# Notebook: nanobody mutants against an AMIN-like domain-containing protein

The target is an AMIN-like domain-containing protein from Streptomyces, and the binder is a nanobody; residues are numbered sequentially along each chain shown.

Target sequence: MPTARRALARFVAPAATALLATLVAAPAASAMPAGTIVETCDNICIDGVRAATHDGYDRIVFDLGTGTLPQVSITQSASPGYGMPSGETKNLAITGSSYLFAEFSPARAGDYAETNPVVKPFSLPTVKGVQYLYEQHSQPGFGISLNGPISRYNVFTLTSPNRVVIDIYR

Starting nanobody sequence: EVQLVESGGGLVQAGGSLRLSCAASGSLSGVLGMGWYRQAPGKQRVVVASIYSTGVTFYSNSVKGRFTISRDNAKNTVYLQMNSLKPEDTAVYYCWLLKDSGSEYWGQGTQVTVSS

The two are predicted to dock like this:
């Protein structure tokens, strides 16, 4: 019964052909992962944002650290403008036809602005980009620039790992 | 491919000023923004300032009011004017470029050393 394992040792000769397949993957695997730094925040950290297109909608995912999931408030706007705590008005860097402004409460941006680009373009059919705005009173905010008018969208949370998801339908 | 070349780093006394320059060349279609990151010894690379094609700027809290980012679109060059320098500003400063595709490009870095 244990002698079958010695027959597998002679299997080493075919492994040379498998090594050719692994060389193709190595350059892509060397890319630095965005948002790999996870810190403990008072409530929960927002570690990163990613997006992808799906059949009938674009999905934005906010990757969160450990902690209690926040409430998410969405404001719709026709303008790229937003107010700063200073009273200054600023514009999103990526302009579109319409905008969603998302505020997480309570949550912390933590090191988000140091470890992620503040402005993330996605160039998807609906989602043009996502931009970190600022945090005040444990309420970090993001602006979302869209192609086309605001249609139906859905906001929900997931666990394992913690995430906030925004689906924006066409 | 994009190449980024930094210049203007050096040694300066606390309270002094430096001006960094970063010239971009190569495949420059679709540039969304440019900026500066810095890395102190034993620390992670963090953003200092960025400027986007719409003119929108961002500054980290540690440099706000002391540093000014600007660009010359004709030369594809971004500048960082650094005033009121502190020993804590000592780092390697990296030029950074972001395309609307999400691709990022980095310069080789320029040393800034602020002595007390």
């Amino acid at each position: 019964m244990p002698t079958a394992r010695r027959a597998l040792a002679r299997f080493v000769a075919p492994a040379a052909t498998a090594l050719l397949a692994t060389l193709v993957a190595a350059p892509a695997a060397s890319a630095m992962p965005a948002g790999t730094i996870v810190e403990t925040c008072d409530n929960i950290c927002i570690d990163g944002v990613r997006a992808a297109t799906h059949d009938g909608y674009d999905r934005i995912v906010f990757d969160l650290g450990t902690g209690t999931l926040p409430q998410v408030s969405i404001t719709q706007s026709a303008s790229p403008g937003y107010g700063m705590p200073s009273g200054e008005t600023k514009n999103l860097a990526i302009t579109g036809s319409s905008y969603l402004f998302a505020e997480f409460s309570p949550a912390r941006a933590g090191d988000y602005a140091e470890t992620n680009p503040v402005v993330k373009p996605f160039s998807l059919p609906t989602v043009k980009g996502v931009q970190y705005l600022y945090e005040q009173h444990s309420q970090p905010g993001f602006g979302i620039s869209l192609n086309g008018p605001i249609s139906r969208y859905n906001v929900f949370t997931l666990t394992s790992p913690n995430r906030v998801v925004i689906d924006i339908y066409r | 491919e994009v190449q980024l070349v930094e210049s203007g780093g050096g040694l300066v006394q606390a309270g002094g000023s430096l001006r960094l320059s970063c010239a971009a060349s190569g495949s420059l279609s679709g540039v969304l923004g440019m900026g500066w990151y810095r890395q102190a010894p034993g620390k992670q690379r963090v953003v200092v300032a960025s400027i986007y094609s719409t003119g929108v700027t961002f500054y980290s809290n540690s440099v706000k009011g002391r540093f000014t980012i600007s660009r010359d679109n004709a030369k594809n060059t971004v500048y960082l004017q650094m005033n009121s320098l502190k020993p804590e500003d000592t780092a390697v400063y990296y030029c950074w470029l972001l395309k609307d595709s999400g691709s990022e490009y980095w310069g080789q870095g320029t040393q800034v050393t602020v002595s007390s």

Every structure and every outcome below is computed by a structure prediction model, not measured, and may not reflect real binding.

## 1. S53N

The first mutant makes one replacement in CDR2 of the starting design, S53N, exchanging a small polar side chain for a larger one that ends in an amide. Predicted affinity is essentially unchanged. Neither S53 nor N53 keeps a steady contact with the target. The modelled pose does shift, and framework residue V46 loses its packing against the target's E114, but this has little apparent effect on the ranking. With no new contact from N53, there is nothing here to suggest a benefit. The starting design remains the parent.

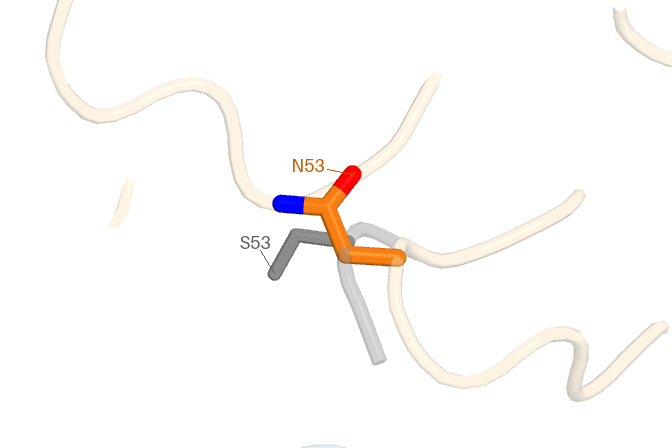
Close-up of S53N, with the old side chain gray and the new one orange; target residues are blue in these close-ups, but none is close enough to be drawn here. Here and below, any dashes link polar atoms that lie close in one sampled model; the description keeps to bonds found in a majority of the models.

## 2. S53N/T54Y/G102N

This mutant repeats S53N and adds two replacements: T54Y, also in CDR2, and G102N in CDR3. Predicted binding is stronger than the parent's. In the parent, T54 packs on the target's A93; Y54 keeps that contact and adds T95. At position 102, glycine only grazes P121, whereas asparagine packs against it. N53 now lightly touches A93, and L32 in CDR1 gains V119. There are losses too, since V46 no longer meets E114 and Y52 leaves A93.

Tyrosine is larger than threonine and aromatic, which probably helps it cover more of this surface. S53N alone changes little, so the gain likely needs T54Y, G102N or the combination, but the trial doesn't separate them. The triple mutant becomes the parent.

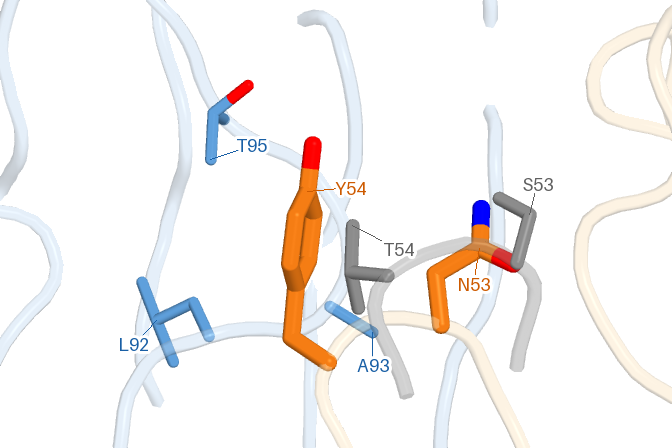
Close-up of T54Y and S53N, with target residues L92, A93 and T95.

## 3. L32I

A single replacement in CDR1, L32I, swaps one nonpolar side chain for another of the same size but different branching. It is favored by the calculation, with a plain rise in predicted affinity. The contact list doesn't readily explain why: L32 packs on A93, I94, V119 and P121 of the target, while I32 keeps only I94 and P121. Elsewhere the pose shifts and F58 in CDR2 gains packing on E114, which may compensate. Because this is the only edit, the improvement belongs to it, even if its origin is unclear. I32 is carried forward in the new parent.

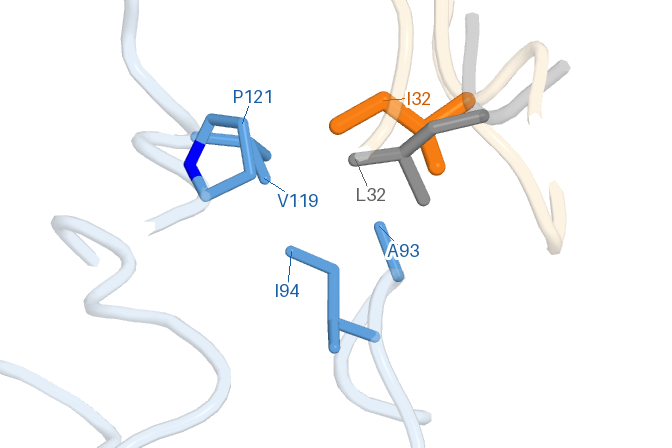
Close-up of L32I, with target residues A93, I94, V119 and P121.

## 4. I32Y/Y54F/N102I

Three loops change at once: I32Y in CDR1, Y54F in CDR2 and N102I in CDR3. Predicted affinity falls by a large margin, and the model no longer settles on a reliable way for the nanobody to dock. In the parent, I32 packs on I94 and P121, Y54 on N91, A93 and T95, and N102 on P121, so all three replacements alter side chains in contact with the target. One possible reason is size: tyrosine is much bulkier than isoleucine and may not fit at position 32. The three edits can't be told apart, however, and without a dependable pose there are no new contacts to compare. The parent stays.

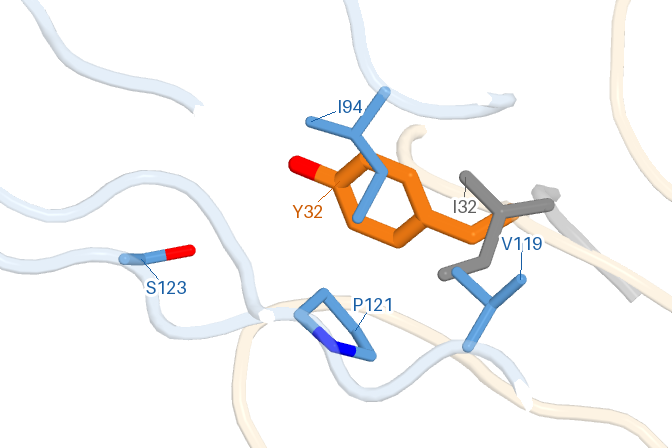
Close-up of I32Y, with target residues I94, V119, P121 and S123.

## 5. Y54R/L98V/D100A

Here Y54R falls in CDR2, while L98V and D100A fall in CDR3. The combination is strongly disfavored by the calculation, and again no trustworthy docked arrangement emerges. The parent's Y54 packs on N91, A93 and T95, and its L98 packs on P121. D100 hydrogen-bonds to S123 through its own backbone, so D100A doesn't remove the bonding group itself. Y54R replaces an aromatic ring with a flexible, positively charged chain, a likely poor match for the packing around A93. That is only a suspicion, because L98V also trims a contacting side chain and no edit is tested alone. The parent is unchanged.

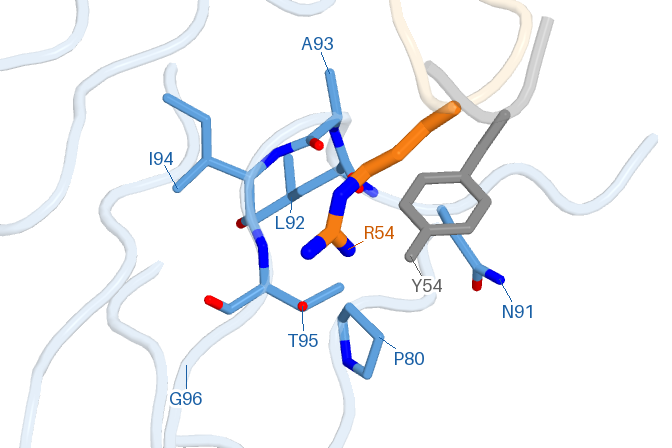
Close-up of Y54R, laid onto the earlier design's pose, with target residues P80, N91, L92, A93, I94, T95 and G96.

## 6. N53S/Y54N/D100E

This mutant combines N53S and Y54N in CDR2 with D100E in CDR3. It is expected to reduce affinity greatly, although this time the modelled contacts can be followed. N53 packs on A93 in the parent; S53 only brushes it. Y54 packs on N91, A93 and T95, whereas N54 packs on A93 alone and uses its side chain to hydrogen-bond to the backbone of N91. E100 retains the backbone hydrogen bond to S123 that D100 makes.

The new polar bond evidently doesn't offset the rest. Asparagine is smaller than tyrosine and has no ring, so lost packing at position 54 is a reasonable explanation, though N53S and D100E may contribute. The parent is kept.

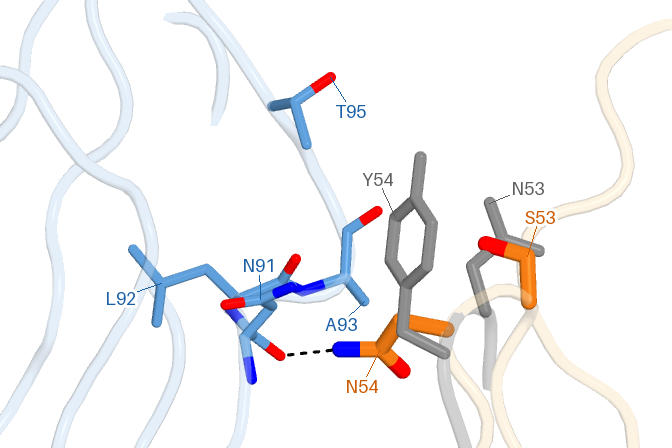
Close-up of Y54N and N53S, with target residues N91, L92, A93 and T95.

## 7. I32L/V56F/F58K

I32L returns CDR1 to its starting residue, while V56F and F58K alter CDR2. Predicted binding is far weaker, with no pose the model can support. In the parent, I32 packs on I94 and P121, and F58 packs on A113, E114 and V118. V56 makes only light contact with Y82, N91, A93, V119 and Q131.

F58K looks the most disruptive on chemical grounds, since it puts a charged side chain where an aromatic one packs. V56F adds bulk in a place surrounded by target residues, so it can't be excluded. The earlier L32 design had a usable pose, making I32L alone an unlikely cause of the collapse. The mutant is set aside.

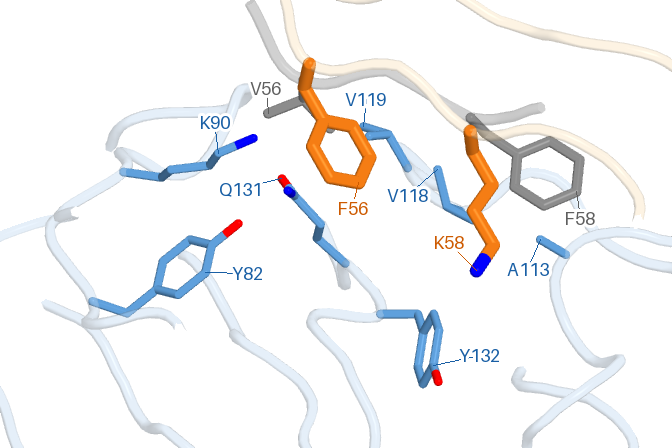
Close-up of V56F and F58K, with target residues Y82, K90, A113, V118, V119, Q131 and Y132.

## 8. L28I/D100L/S101D

The replacements are L28I in CDR1 and the neighboring pair D100L/S101D in CDR3. Together they are expected to enhance affinity, a plain improvement over the parent. Position 28 has no steady contact with the target before or after. Position 101 lightly touches S123 either way. The visible change is at position 100, where leucine packs on I94 while its backbone still hydrogen-bonds to S123, as that of D100 does.

A nonpolar side chain should suit I94 better than a charged one, so D100L is the likeliest source of the gain, though the other two edits aren't ruled out. All three pass into the new parent.

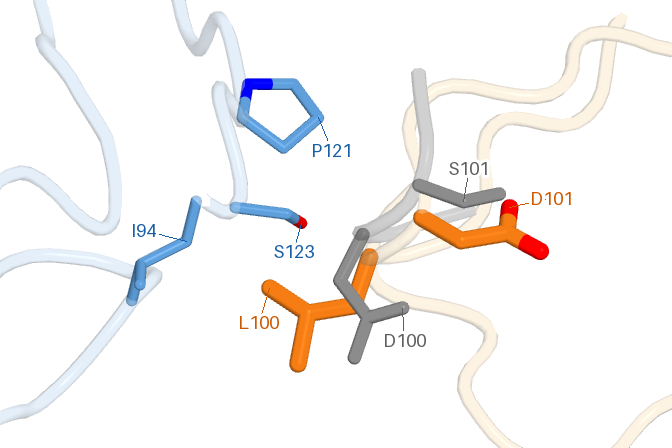
Close-up of D100L and S101D, with target residues I94, P121 and S123.

## 9. Y52R

One replacement in CDR2, Y52R, puts arginine in place of tyrosine. Predicted affinity drops drastically, and the docked pose is no longer reliable. In the parent, Y52 packs on V118 and V119, and its side chain hydrogen-bonds to the backbone of V118. Arginine is polar enough to form hydrogen bonds, but it is charged and lacks the aromatic ring, so it probably packs poorly beside two valines. As the sole edit, Y52R accounts for the whole loss. The parent remains in place.

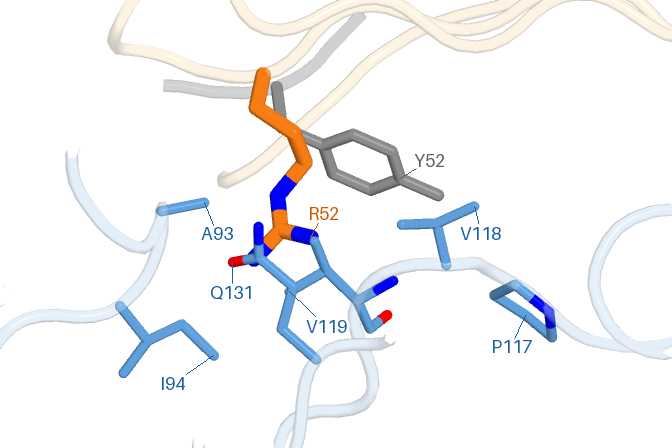
Close-up of Y52R, laid onto the earlier design's pose, with target residues A93, I94, P117, V118, V119 and Q131.

## 10. F58I

F58I, again a lone CDR2 replacement, keeps the side chain nonpolar but removes its ring. The calculation disfavors it heavily. F58 packs on A113, E114 and V118 of the target; I58 keeps only V118. Nearby, G55 also loses the hydrogen bond its backbone makes to K90. Isoleucine is smaller than phenylalanine, which plausibly explains the lost coverage. Being nonpolar is therefore not sufficient at position 58. The parent doesn't change.

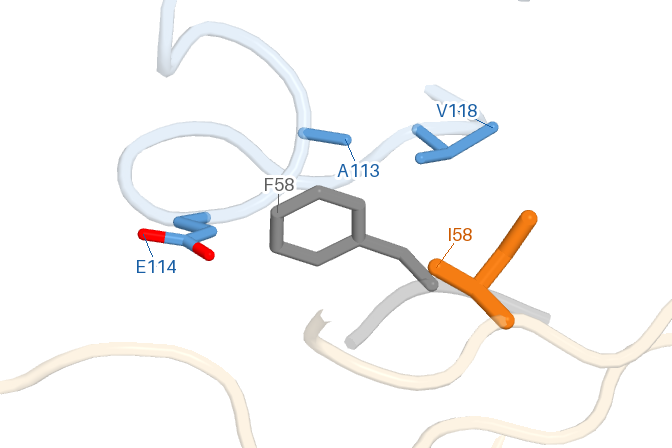
Close-up of F58I, with target residues A113, E114 and V118.

## 11. N53S/L100E/N102G

N53S in CDR2 joins L100E and N102G in CDR3. Predicted binding is much weaker than the parent's. S53 still packs on A93, as N53 does. In CDR3, E100 keeps the backbone hydrogen bond to S123 but loses the packing on I94, and G102 only skims P121, where N102 packs. The pose shifts as well: Y54 gives up N91, and G55 loses its backbone bond to K90.

Glutamate's charge is a likely poor partner for I94, and glycine has no side chain with which to cover P121. The share of each edit remains unknown. The parent is retained.

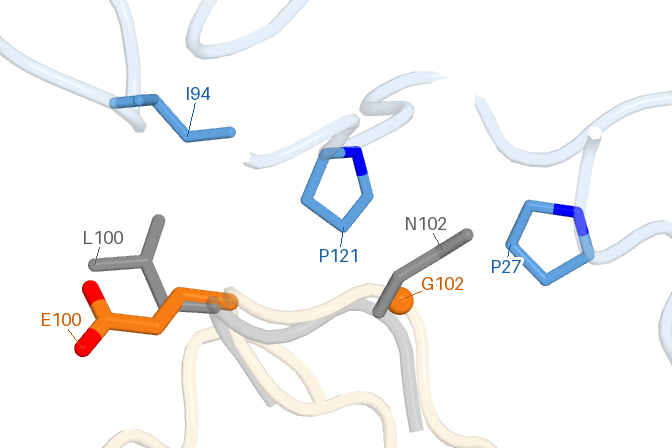
Close-up of L100E and N102G, with target residues P27, I94 and P121.

## 12. I32F/Y52R/D101T

This mutant carries I32F in CDR1, Y52R in CDR2 and D101T in CDR3. Its predicted affinity is far below the parent's, and its placement on the target is unresolved. The parent's I32 packs on I94 and P121, Y52 packs on V118 and V119 and bonds to the V118 backbone, and D101 just touches S123.

Y52R is already severely damaging by itself, so it may be enough to explain this result. Whether I32F or D101T adds harm can't be read from the combination. The parent carries on.

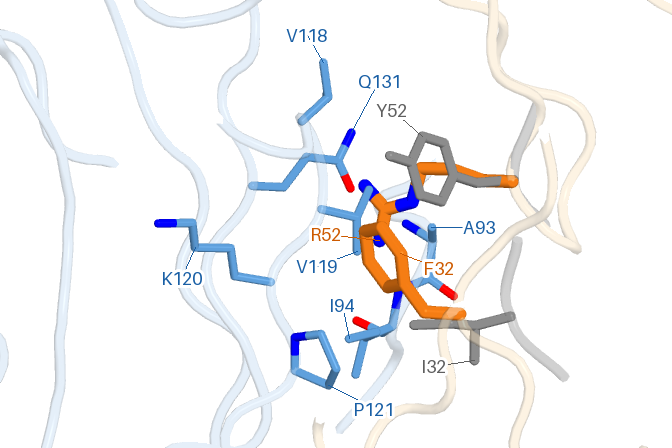
Close-up of Y52R and I32F, laid onto the earlier design's pose, with target residues A93, I94, V118, V119, K120, P121 and Q131.

## 13. N53T/F58K/L100Y

N53T and F58K change CDR2, and L100Y changes CDR3. The calculation rates the mutant far worse than the parent, without a convincing docked structure. The side chains being replaced all have contacts: N53 on A93, F58 on A113, E114 and V118, and L100 on I94.

F58K again exchanges an aromatic side chain for a charged one, and even the milder F58I is costly alone, so position 58 is a strong suspect. N53T and L100Y remain unjudged individually. The parent stands.

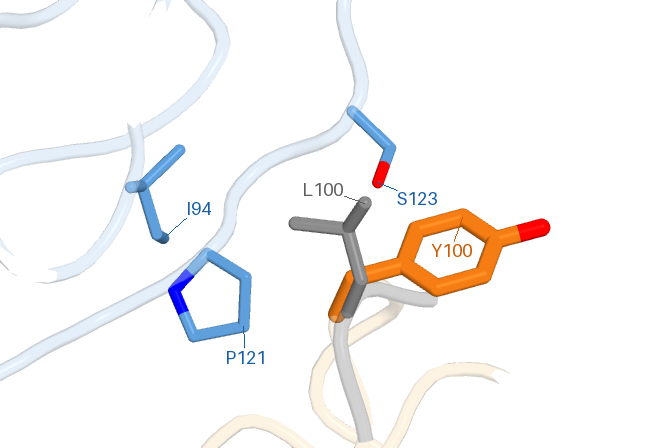
Close-up of L100Y, laid onto the earlier design's pose, with target residues I94, P121 and S123.

## 14. I32F/N53F/L100F

Phenylalanine enters three loops together: I32F in CDR1, N53F in CDR2 and L100F in CDR3. Predicted affinity falls sharply, and the model finds no dependable pose. The parent's I32 packs on I94 and P121, N53 on A93, and L100 on I94. Phenylalanine is nonpolar, so polarity is unlikely to be the trouble at positions 32 and 100; added bulk is a more probable one. Which position suffers most is not resolved. The mutant is not adopted.

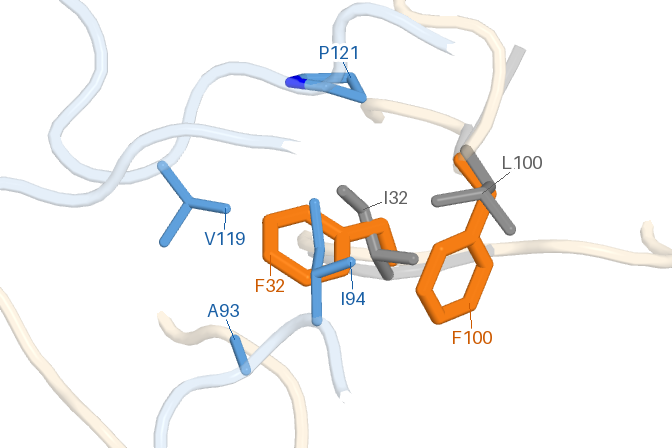
Close-up of I32F and L100F, laid onto the earlier design's pose, with target residues A93, I94, V119 and P121.

## 15. I32L/L100E/N102G

The CDR3 pair L100E/N102G returns, now with I32L in CDR1. Predicted binding is weaker, a plain loss rather than a collapse. L32 packs on I94 and P121, just as I32 does. E100 again loses I94 while keeping its backbone bond to S123, and G102 barely meets P121. As the pose shifts, N53 leaves A93, Y54 leaves N91, and G55 loses its backbone bond to K90; V56 gains packing on A93.

The weakened CDR3 packing fits the charge of glutamate and the missing side chain of glycine, though the edits remain entangled. The parent is kept.

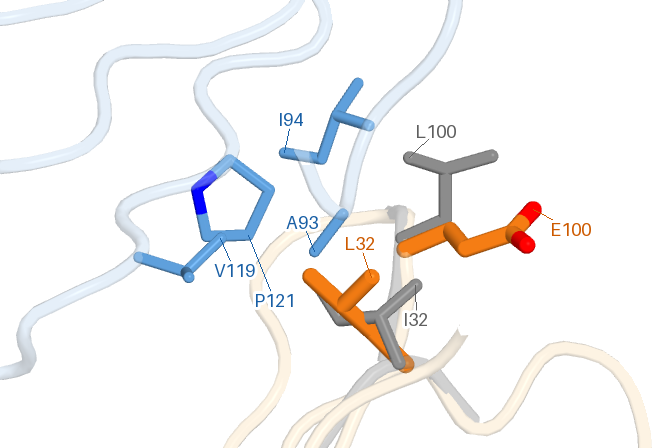
Close-up of I32L and L100E, with target residues A93, I94, V119 and P121.

## 16. Y54T/L100D/N102G

All three replacements, Y54T in CDR2 and L100D/N102G in CDR3, restore residues of the starting design. Predicted affinity is greatly reduced. T54 only grazes N91, L92 and A93, whereas Y54 packs on N91, A93 and T95. D100 has no steady contact, losing both the packing on I94 and the backbone bond to S123, and G102 is left with a faint touch on P121. N53 loses A93, G55 loses its bond to K90, and Y52 trades V118 for A93.

Smaller or charged side chains probably cover this surface less well, but the loss can't be divided among the three. The parent therefore stands as the overall best.

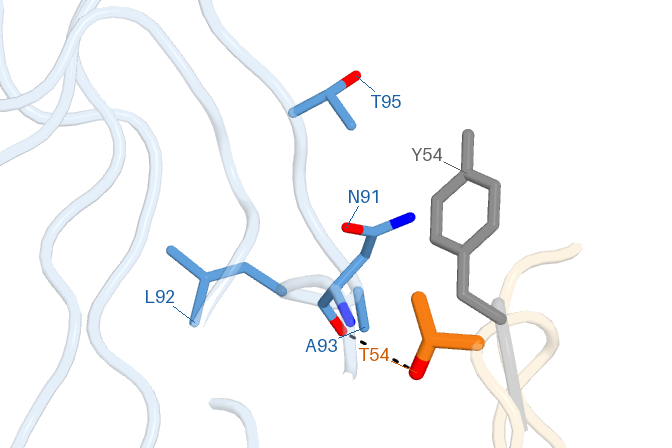
Close-up of Y54T, with target residues N91, L92, A93 and T95.

## The best design

The best design carries L28I, L32I, S53N, T54Y, D100L, S101D and G102N, and its predicted affinity is far above that of the starting nanobody.

Best nanobody sequence: EVQLVESGGGLVQAGGSLRLSCAASGSISGVIGMGWYRQAPGKQRVVVASIYNYGVTFYSNSVKGRFTISRDNAKNTVYLQMNSLKPEDTAVYYCWLLKLDNSEYWGQGTQVTVSS

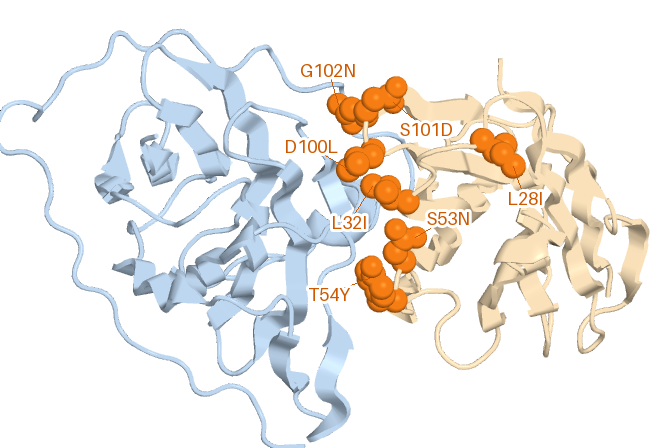
The whole final complex, with the target pale blue, the binder pale orange and the side chains that differ from the start shown as orange spheres.

## What this target wants from a binder

The predictions favor a well-packed, largely nonpolar interface with aromatic side chains in CDR2. The clearest requirements are there. Y52 packs on V118 and V119 and bonds to the V118 backbone; arginine fails there even alone. F58 covers A113, E114 and V118; isoleucine alone is too little, and lysine appears only in failed combinations. Y54 spans N91, A93 and T95, and mutants with phenylalanine, arginine, asparagine or threonine there all rank far lower, though always alongside other edits.

In CDR1, position 32 wants a compact nonpolar side chain against I94 and P121. Isoleucine is favored over leucine in the one direct comparison, while tyrosine and phenylalanine occur only in failed combinations.

In CDR3, L100 suits I94, and N102 gives P121 more cover than glycine. Acidic residues at 100 lose the I94 packing, but none of these choices is isolated. L98 also packs on P121 and is best left alone, since its one replacement, valine, comes in a failed group. N53 offers a modest contact with A93, with no proven benefit of its own.

Backbone placement matters too: G55 bonds to K90, and that bond is missing in several weaker mutants. The sensible course is to preserve the loop arrangement, avoid charge at 52 and 58, be wary of extra bulk at 32, and test the CDR3 replacements one at a time.